Substitutions in a nanobody against an SgcJ/EcaC family oxidoreductase

The starting design is a 113-residue nanobody that sits against an SgcJ/EcaC family oxidoreductase from Desulfonatronovibrio, using all three CDR loops and part of its framework. Every structure and binding outcome here is computed, with no measurement behind it.

Target sequence: MEEKTKVSDRLKEWCQALKSADPENILACYDVHASLLPTLSSRIRRTRPELREYFEFLVQLEPGCTVQDEHVRIYGDIAINSGSYTFHVSKGGDRAAVPARFTFVYRNTGDNWLIVEHHSSLFPDD

Starting design: QVQLQESGGGLVQAGGSLRLSCAASGNIDRLTLMGWYRQAPGKEREFVAAILLRRYKFYADSVKGRFTISRDNAKNTVYLQMNSLKPEDTAVYYCASGFGDYWGQGTQVTVSS

Modelled complex:
């Protein structure tokens, strides 16, 4: 129970990190060997510089995130959180709401649950 | 993969207008974000405008109300209409896609006082 709460908290912290102007806050949520399949870029990011590049561009759009649905499962030192969230982009008063689905995979390193895999995709149209 | 080519730059007096074009070729069906960035000599590249998911438009505060981004999907082209130009707008303007995945070569815009 407390481990599921910790994993869910990592998603909340990730959403808070998006609101920062500092990509290093976002990167701190990720393991150094993490992979990212981002919603808004066709290229899979598999190195820390590649993840940094994506988030350096993303923060320029002043992003935020609200979580609509999540489902945490724990398998030893691996955890999976899957669900849906909405990206809120609000640059200079301009606004977009981008619904998406996610899967986060975490590994417990003894100190913290770090993201090792993150897949995000646009929510399908009806 | 994707190639981006800017055009439409030039020399213009303050208060004037220019329209930049960015022609995209290659496998462009999945480009979710296209935008314009600029770099003045001795400065870091800065965000100007973007169009997300073919519809949501975003602008830097310094250009809002003066610049308009648009996209013609049939022509695979993104436009930047620049009105009320100021000397501060002088820069090389770059078209970009996919959060730095693809960049054009740039087009010079020079605004004289």
């Amino acid at each position: 129970m407390e481990e599921k709460t910790k994993v869910s908290d990592r998603l909340k912290e990730w959403c808070q990190a998006l609101k920062s102007a500092d990509p290093e806050n976002i990167l701190a949520c990720y393991d150094v060997h993490a992979s990212l399949l981002p919603t808004l870029s066709s290229r899979i990011r598999r190195t820390r510089p590649e993840l940094r590049e994506y988030f350096e561009f993303l923060v320029q759009l002043e992003p935020g995130c609200t979580v609509q649905d999540e489902h945490v499962r724990i398998y030893g030192d691996i955890a999976i959180n899957s669900g849906s969230y909405t990206f809120h982009v609000s640059k200079g008063g301009d606004r977009a709401a981008v619904p998406a689905r996610f899967t986060f995979v975490y590994r417990n390193t003894g100190d913290n649950w770090l993201i090792v895999e993150h897949h995000s995709s646009l929510f399908p149209d009806d | 993969q994707v190639q981006l080519q800017e055009s439409g730059g030039g020399l213009v007096q303050a208060g004037g207008s220019l329209r930049l074009s960015c022609a995209a070729s290659g496998n462009i069906d999945r480009l979710t974000l296209m935008g314009w960035y600029r770099q003045a000599p001795g400065k870091e590249r800065e965000f100007v405008a973007a169009i997300l998911l073919r519809r949501y438009k975003f602008y830097a505060d310094s250009v809002k109300g003066r610049f308009t981004i648009s996209r013609d999907n049939a022509k695979n082209t993104v436009y930047l209409q620049m009105n009320s130009l100021k000397p501060e707008d002088t820069a090389v303007y770059y078209c970009a896609s996919g959060f730095g995945d693809y960049w054009g070569q740039g087009t010079q815009v020079t605004v004289s006082s």

Numbering is sequential along each chain, not by an antibody scheme, and residues are the binder's unless marked as the target's. CDR2 lies on the target's strands between Val89 and Val98, while CDR1 meets its loop at Leu40. In CDR3, Phe99 rests among target Leu40, Tyr54, Phe57 and Leu58, and Asp101 pairs with target Arg43 and Arg45. Framework aromatics cover the target's helical Phe57 and Leu61. Each design is built from and compared with the best so far, called the reference.

1. Leu33Tyr changes a CDR1 residue that only grazes target Leu61. The design is expected to be a stronger binder and becomes the reference. Tyr33 packs against that leucine, probably because the larger ring spans a gap.

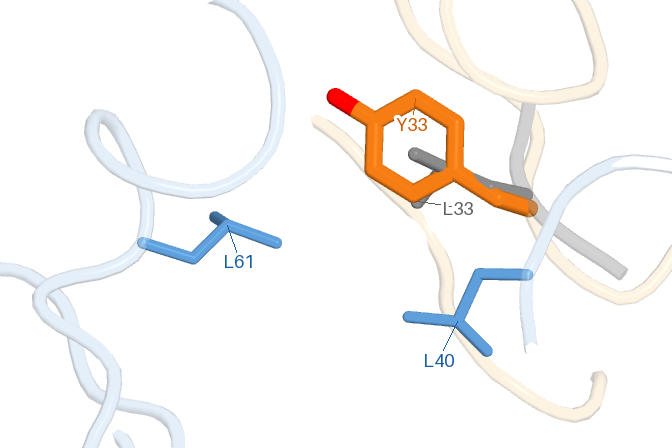
Leu33Tyr near target Leu40 and Leu61, with the old side chain gray, the new one orange and target residues blue. The close-ups each come from a single predicted structure, whose polar contacts are dashed; the discussion ignores those that don't recur across predictions.

2. Gly100Val adds a side chain where CDR3 brushes target Arg43, Glu53 and Phe57. Predicted binding is about the same, and the reference stays. Valine finds no steady partner and the pose shifts, with new Asp29 contacts at target Ser41 to Arg43 perhaps offsetting lost hydrophobic packing.

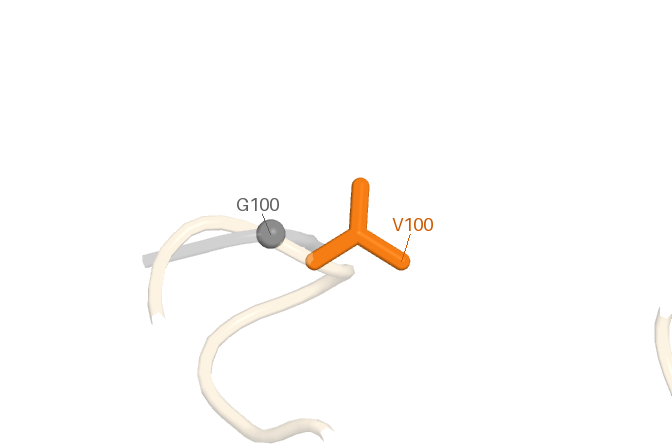
Gly100Val, with the old binder laid onto the new pose.

3. Tyr33Ile, Leu52Ile and Asp101Asn alter one residue in each CDR, respectively touching target Leu61, target Leu40 and the target's polar loop from Ser41 to Arg45. A weaker binder is expected. In a shifted pose, Ile33 meets target Phe57, Ile52 meets target Leu61, and Asn101 disengages. The lost charge pairing may contribute, though it is not tested alone.

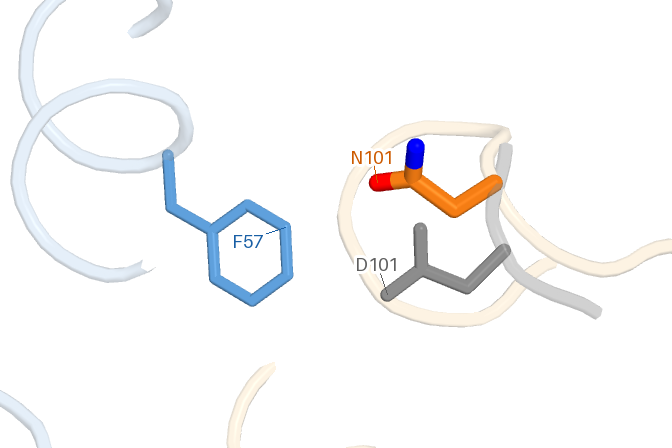
Asp101Asn and target Phe57, with the old binder laid onto the new pose.

4. Phe58Leu replaces a CDR2 ring lying on target Leu61, Val89, Ser90, Lys91, Asp94 and Arg95, while Gly100Leu and Tyr102Arg change CDR3 residues in marginal contact. Expected binding is similar, so none is kept. The pose moves, Leu58 retains only target Asp94 and Arg95, and neither CDR3 residue engages. New Tyr33 packing on target Phe57 and Lys91 may compensate.

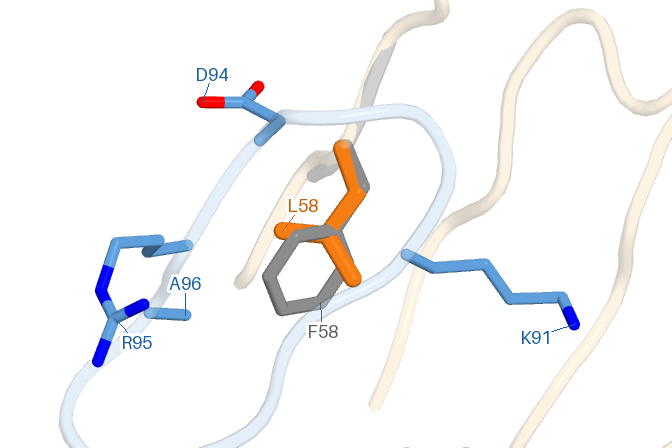
Phe58Leu near target Lys91, Asp94 and Arg95, with the old binder laid onto the new pose.

5. Tyr33Lys and Phe58Gly replace two rings that both touch target Leu61. This design is expected to be a far weaker binder and cannot be placed reliably on the target. Removing so much aromatic surface at once is a plausible cause.

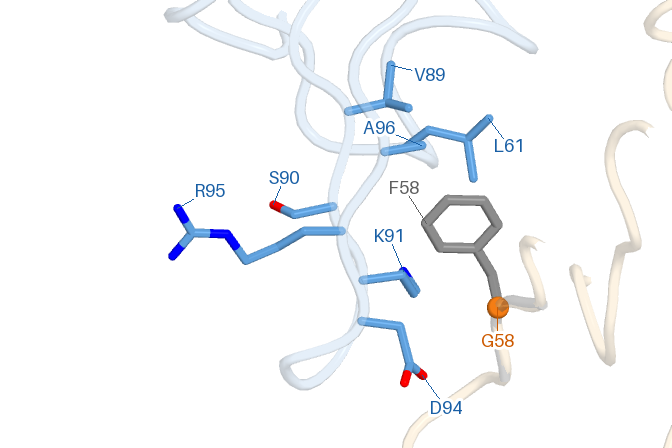
Phe58Gly laid onto the earlier pose, near target Leu61, Val89 and Lys91.

6. Phe58Arg alone puts a positive charge where the ring meets the target's strands. The prediction is a much weaker binder. Arg58 forms a salt bridge with target Glu62 but gives up packing on target Val89, Ser90, Asp94 and Arg95, and Lys64 loses its bridge to target Asp94. The new pairing apparently cannot replace these contacts.

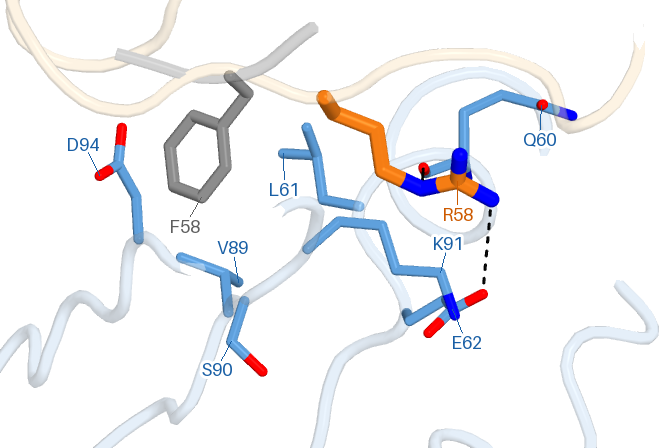
Phe58Arg among target Gln60, Leu61, Glu62 and Lys91.

7. Phe58Tyr adds a hydroxyl to the same ring, Asp101Tyr replaces the partner of target Arg45, and Tyr102His changes a residue skimming target Ser42. Binding is expected to be far weaker. No dependable pose emerges, so contacts cannot show which substitution is responsible.

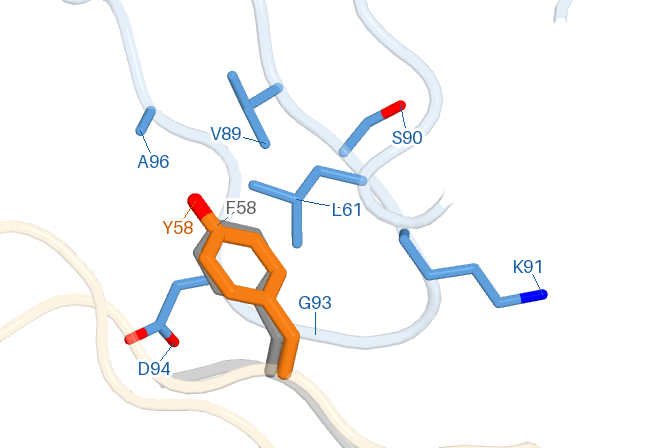
Phe58Tyr near target Leu61, Val89 and Lys91.

8. Tyr59Arg changes a CDR2 residue in faint contact with target Lys91 and Asp94. The design is expected to be a comparable binder and is not retained. Arg59 makes a salt bridge and a backbone hydrogen bond to target Asp94, perhaps gaining little because water competes for such groups.

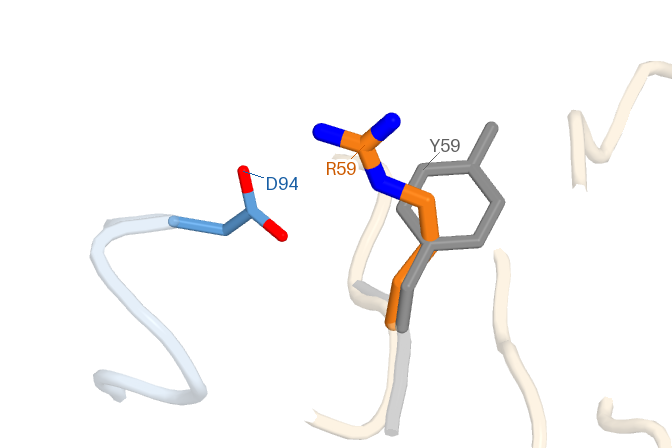
Tyr59Arg beside target Asp94.

9. Arg54Gly and Lys57Thr alter CDR2 residues with little or no contact, and Phe99Val shrinks the CDR3 side chain lying on target Leu40, Tyr54, Phe57, Leu58 and Leu61. A stronger binder is expected, and all three enter the reference. Val99 packs only on target Phe57, while a shift in pose brings Asp29 to target Ser41 and Ser42. The smaller residue may let the binder settle differently, but removing two positive charges could also matter.

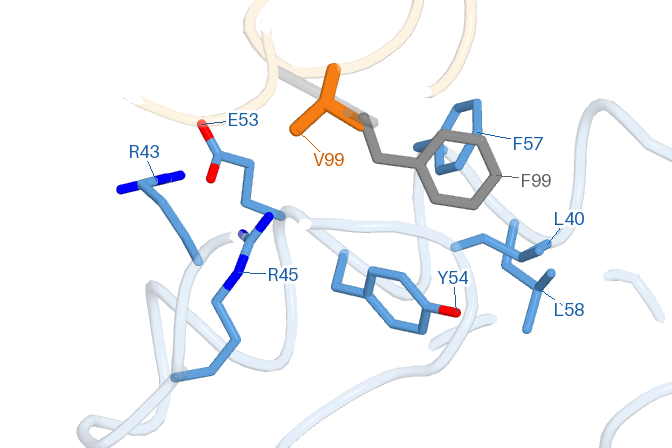
Phe99Val among target Leu40, Tyr54, Phe57 and Leu58.

10. Tyr33Phe, Leu52Val and Phe58Tyr change residues resting, respectively, on target Phe57 and Leu61, target Leu40, and the target's strands. The design is expected to be a far weaker binder. Although each substitution is conservative, the pose becomes uncertain and offers no explanation.

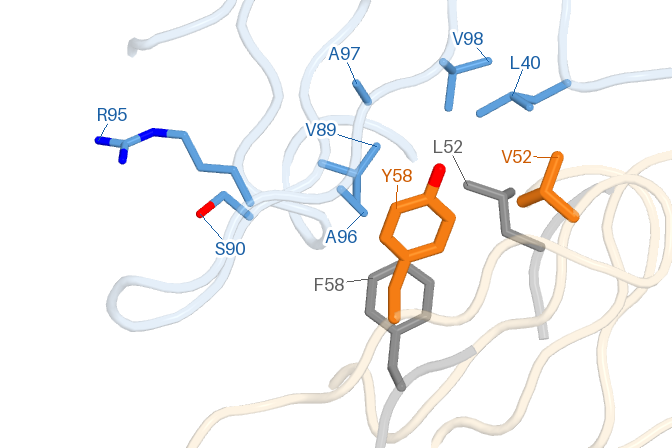
Phe58Tyr and Leu52Val near target Leu40, Val89 and Ala96.

11. Thr32Ile changes a CDR1 residue packed against target Leu40 and Ser41. Much weaker binding is predicted. Ile32 keeps only the leucine contact, and Asp29 loses its hydrogen bonds to target Ser41 and Ser42. This loop seems to suit a small polar neighbor better than a bulkier nonpolar one.

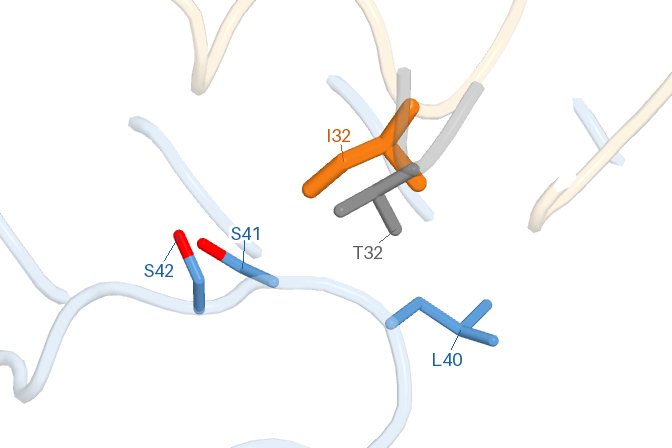
Thr32Ile beside target Leu40, Ser41 and Ser42.

12. Arg30Ser shortens a CDR1 residue with no stable target contact. Predicted binding is essentially unchanged, and the reference stands. Serine also makes no steady contact, which probably explains the tolerance.

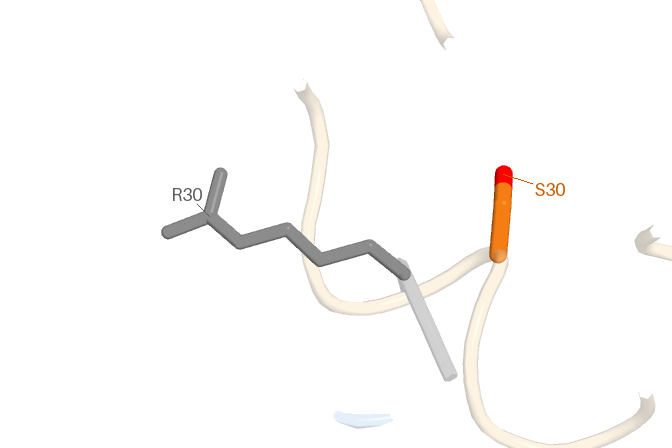
Arg30Ser, with no target residue close enough to draw.

13. Thr32Ile, at target Leu40 and Ser41, is paired with Gly100Pro, where glycine grazes target Glu53. The design is expected to be a weaker binder. Ile32 touches both loop residues, Pro100 has no steady partner, and Arg30 pairs with target Glu53. The penalty is smaller than for Thr32Ile alone, suggesting that proline partly compensates.

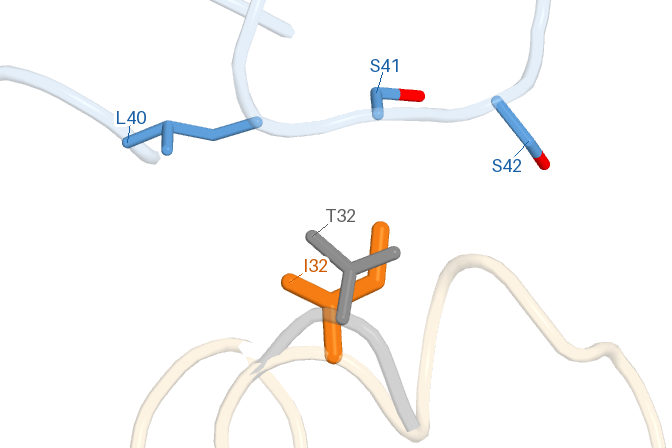
Thr32Ile with target Leu40, Ser41 and Ser42.

14. Ile28Asn alters a CDR1 residue brushing target Ser42, while Leu52Thr and Arg55Met replace the CDR2 partners of target Leu40 and Asp125. A far weaker binder is expected, with no reliable placement. Losing a hydrophobic contact and a salt bridge together could account for this.

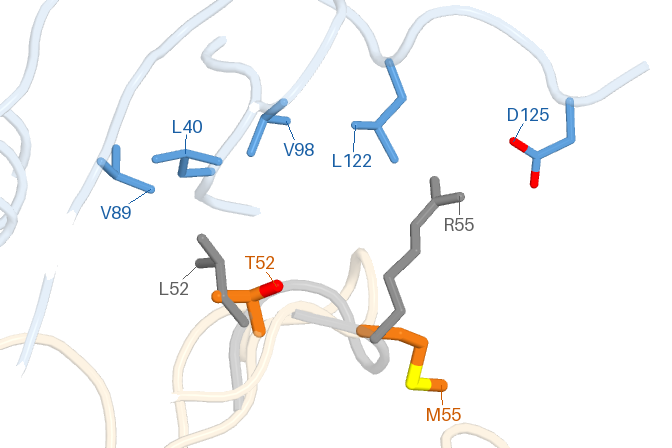
Leu52Thr and Arg55Met laid onto the earlier pose, near target Leu40 and Asp125.

15. Met34Val changes a CDR1 residue without steady target contact, and Gly100Pro again replaces the glycine near target Glu53. This design is expected to be a stronger binder and becomes the reference. Val34 stays out of contact and Pro100 only skims the glutamate. Phe58 regains target Val89, while Asp29 releases target Ser41 and Ser42. These contacts do not clearly explain the gain, which may reflect a stiffer CDR3 or altered internal packing.

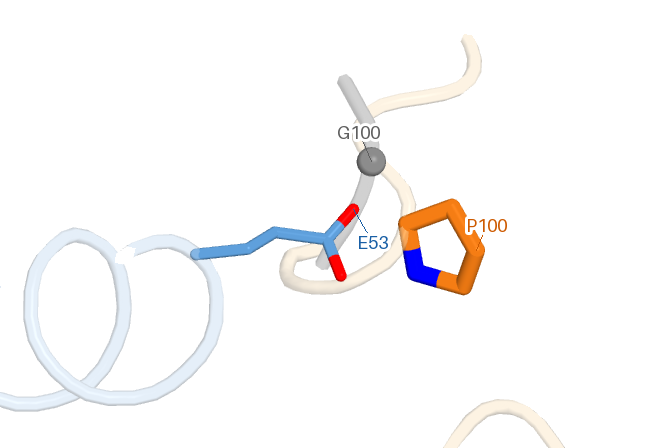
Gly100Pro beside target Glu53.

16. Arg30Val, Phe58Tyr and Gly98Ser change residues that respectively pack on target Ser42, cover the target's strands and, from CDR3, graze target Phe57. Predicted binding is far weaker. The pose is unresolved, leaving the cause open.

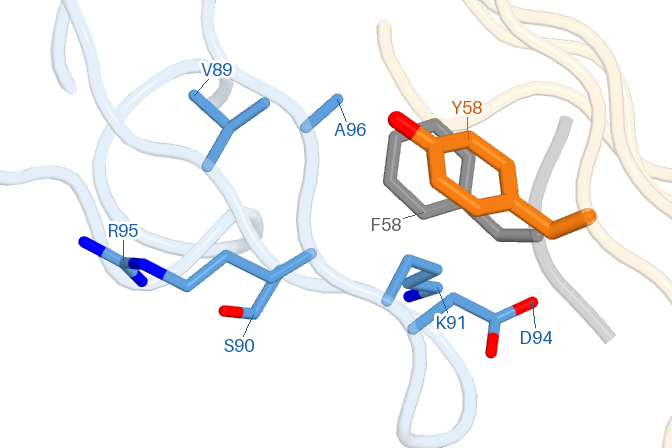
Phe58Tyr near target Val89, Lys91 and Asp94.

17. Thr32Ala removes a hydroxyl from the residue hydrogen-bonded to the backbone of target Leu40, Leu53Lys puts a CDR2 charge beside target Leu40 and Leu122, and Phe58Tyr alters the ring on the strands. The design is expected to be a much weaker binder and has no trustworthy pose. Every design containing Tyr58 shares this outcome, suggesting that its hydroxyl fits poorly, although it is never tested alone.

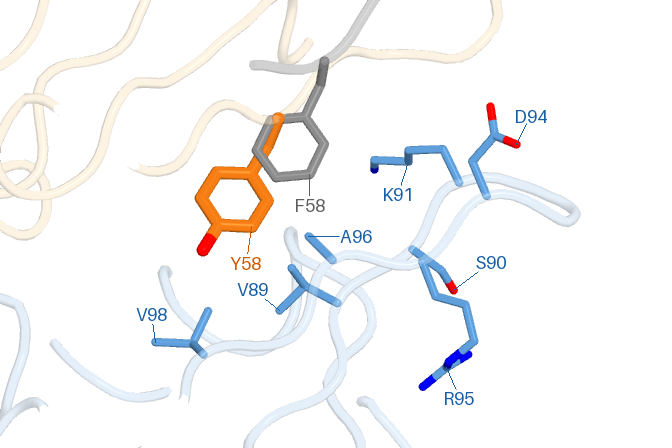
Phe58Tyr near target Val89, Arg95 and Val98.

18. Tyr33Trp enlarges the ring on target Phe57 and Leu61, Leu53Ile reshapes the partner of target Leu40 and Leu122, and Tyr59Phe changes a residue whose backbone bonds to target Asp94. A far weaker binder is expected. Trp33 and Phe59 preserve those contacts, but Ile53 loses target Leu40 and Tyr56 loses target Val98. Poorer hydrophobic fit may outweigh the hydrogen bonds gained elsewhere.

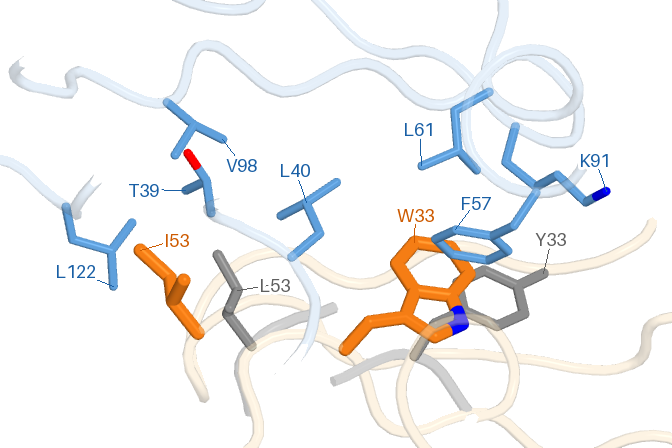
Tyr33Trp and Leu53Ile near target Leu40, Phe57, Leu61 and Leu122.

The best design overall is design 15, carrying Leu33Tyr, Met34Val, Arg54Gly, Lys57Thr, Phe99Val and Gly100Pro. It is expected to be a far stronger binder than the starting design, and its interface is predicted with confidence.

Final design: QVQLQESGGGLVQAGGSLRLSCAASGNIDRLTYVGWYRQAPGKEREFVAAILLGRYTFYADSVKGRFTISRDNAKNTVYLQMNSLKPEDTAVYYCASGVPDYWGQGTQVTVSS

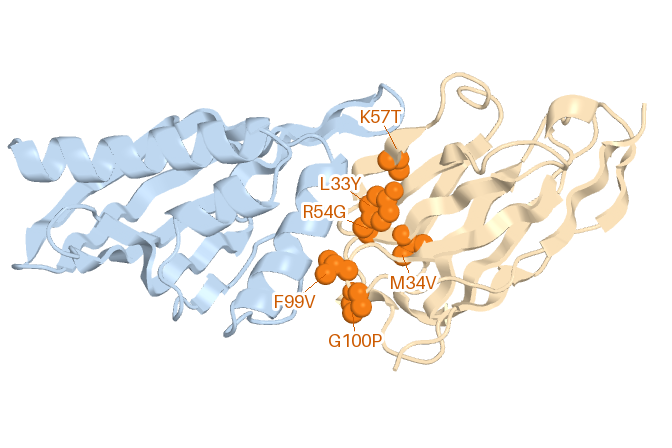
The final complex, with the target pale blue, the binder pale orange and side chains that differ from the start as orange spheres.

The predictions favor a binder that covers the target's helix, strands and Leu40 loop with closely fitted side chains. On the helix, they favor tyrosine at binder position 33, against target Phe57 and Leu61, with valine sufficient at 99. On the strands, they favor phenylalanine at 58, although leucine is tolerated in one combination. At the loop, they favor a small, hydrogen-bonding threonine at 32. The best design also keeps leucines at 52 and 53, and salt bridges from Arg55 to target Asp125 and from Lys64 to target Asp94, though none is tested separately. Proline at 100 appears helpful in combination.

The clearest things to avoid are arginine at 58 and isoleucine at 32, with tyrosine at 58 and changes at 52 or 53 suspect from combined substitutions. Added salt bridges do not by themselves improve predicted binding, and they appear to be a poor exchange for established packing.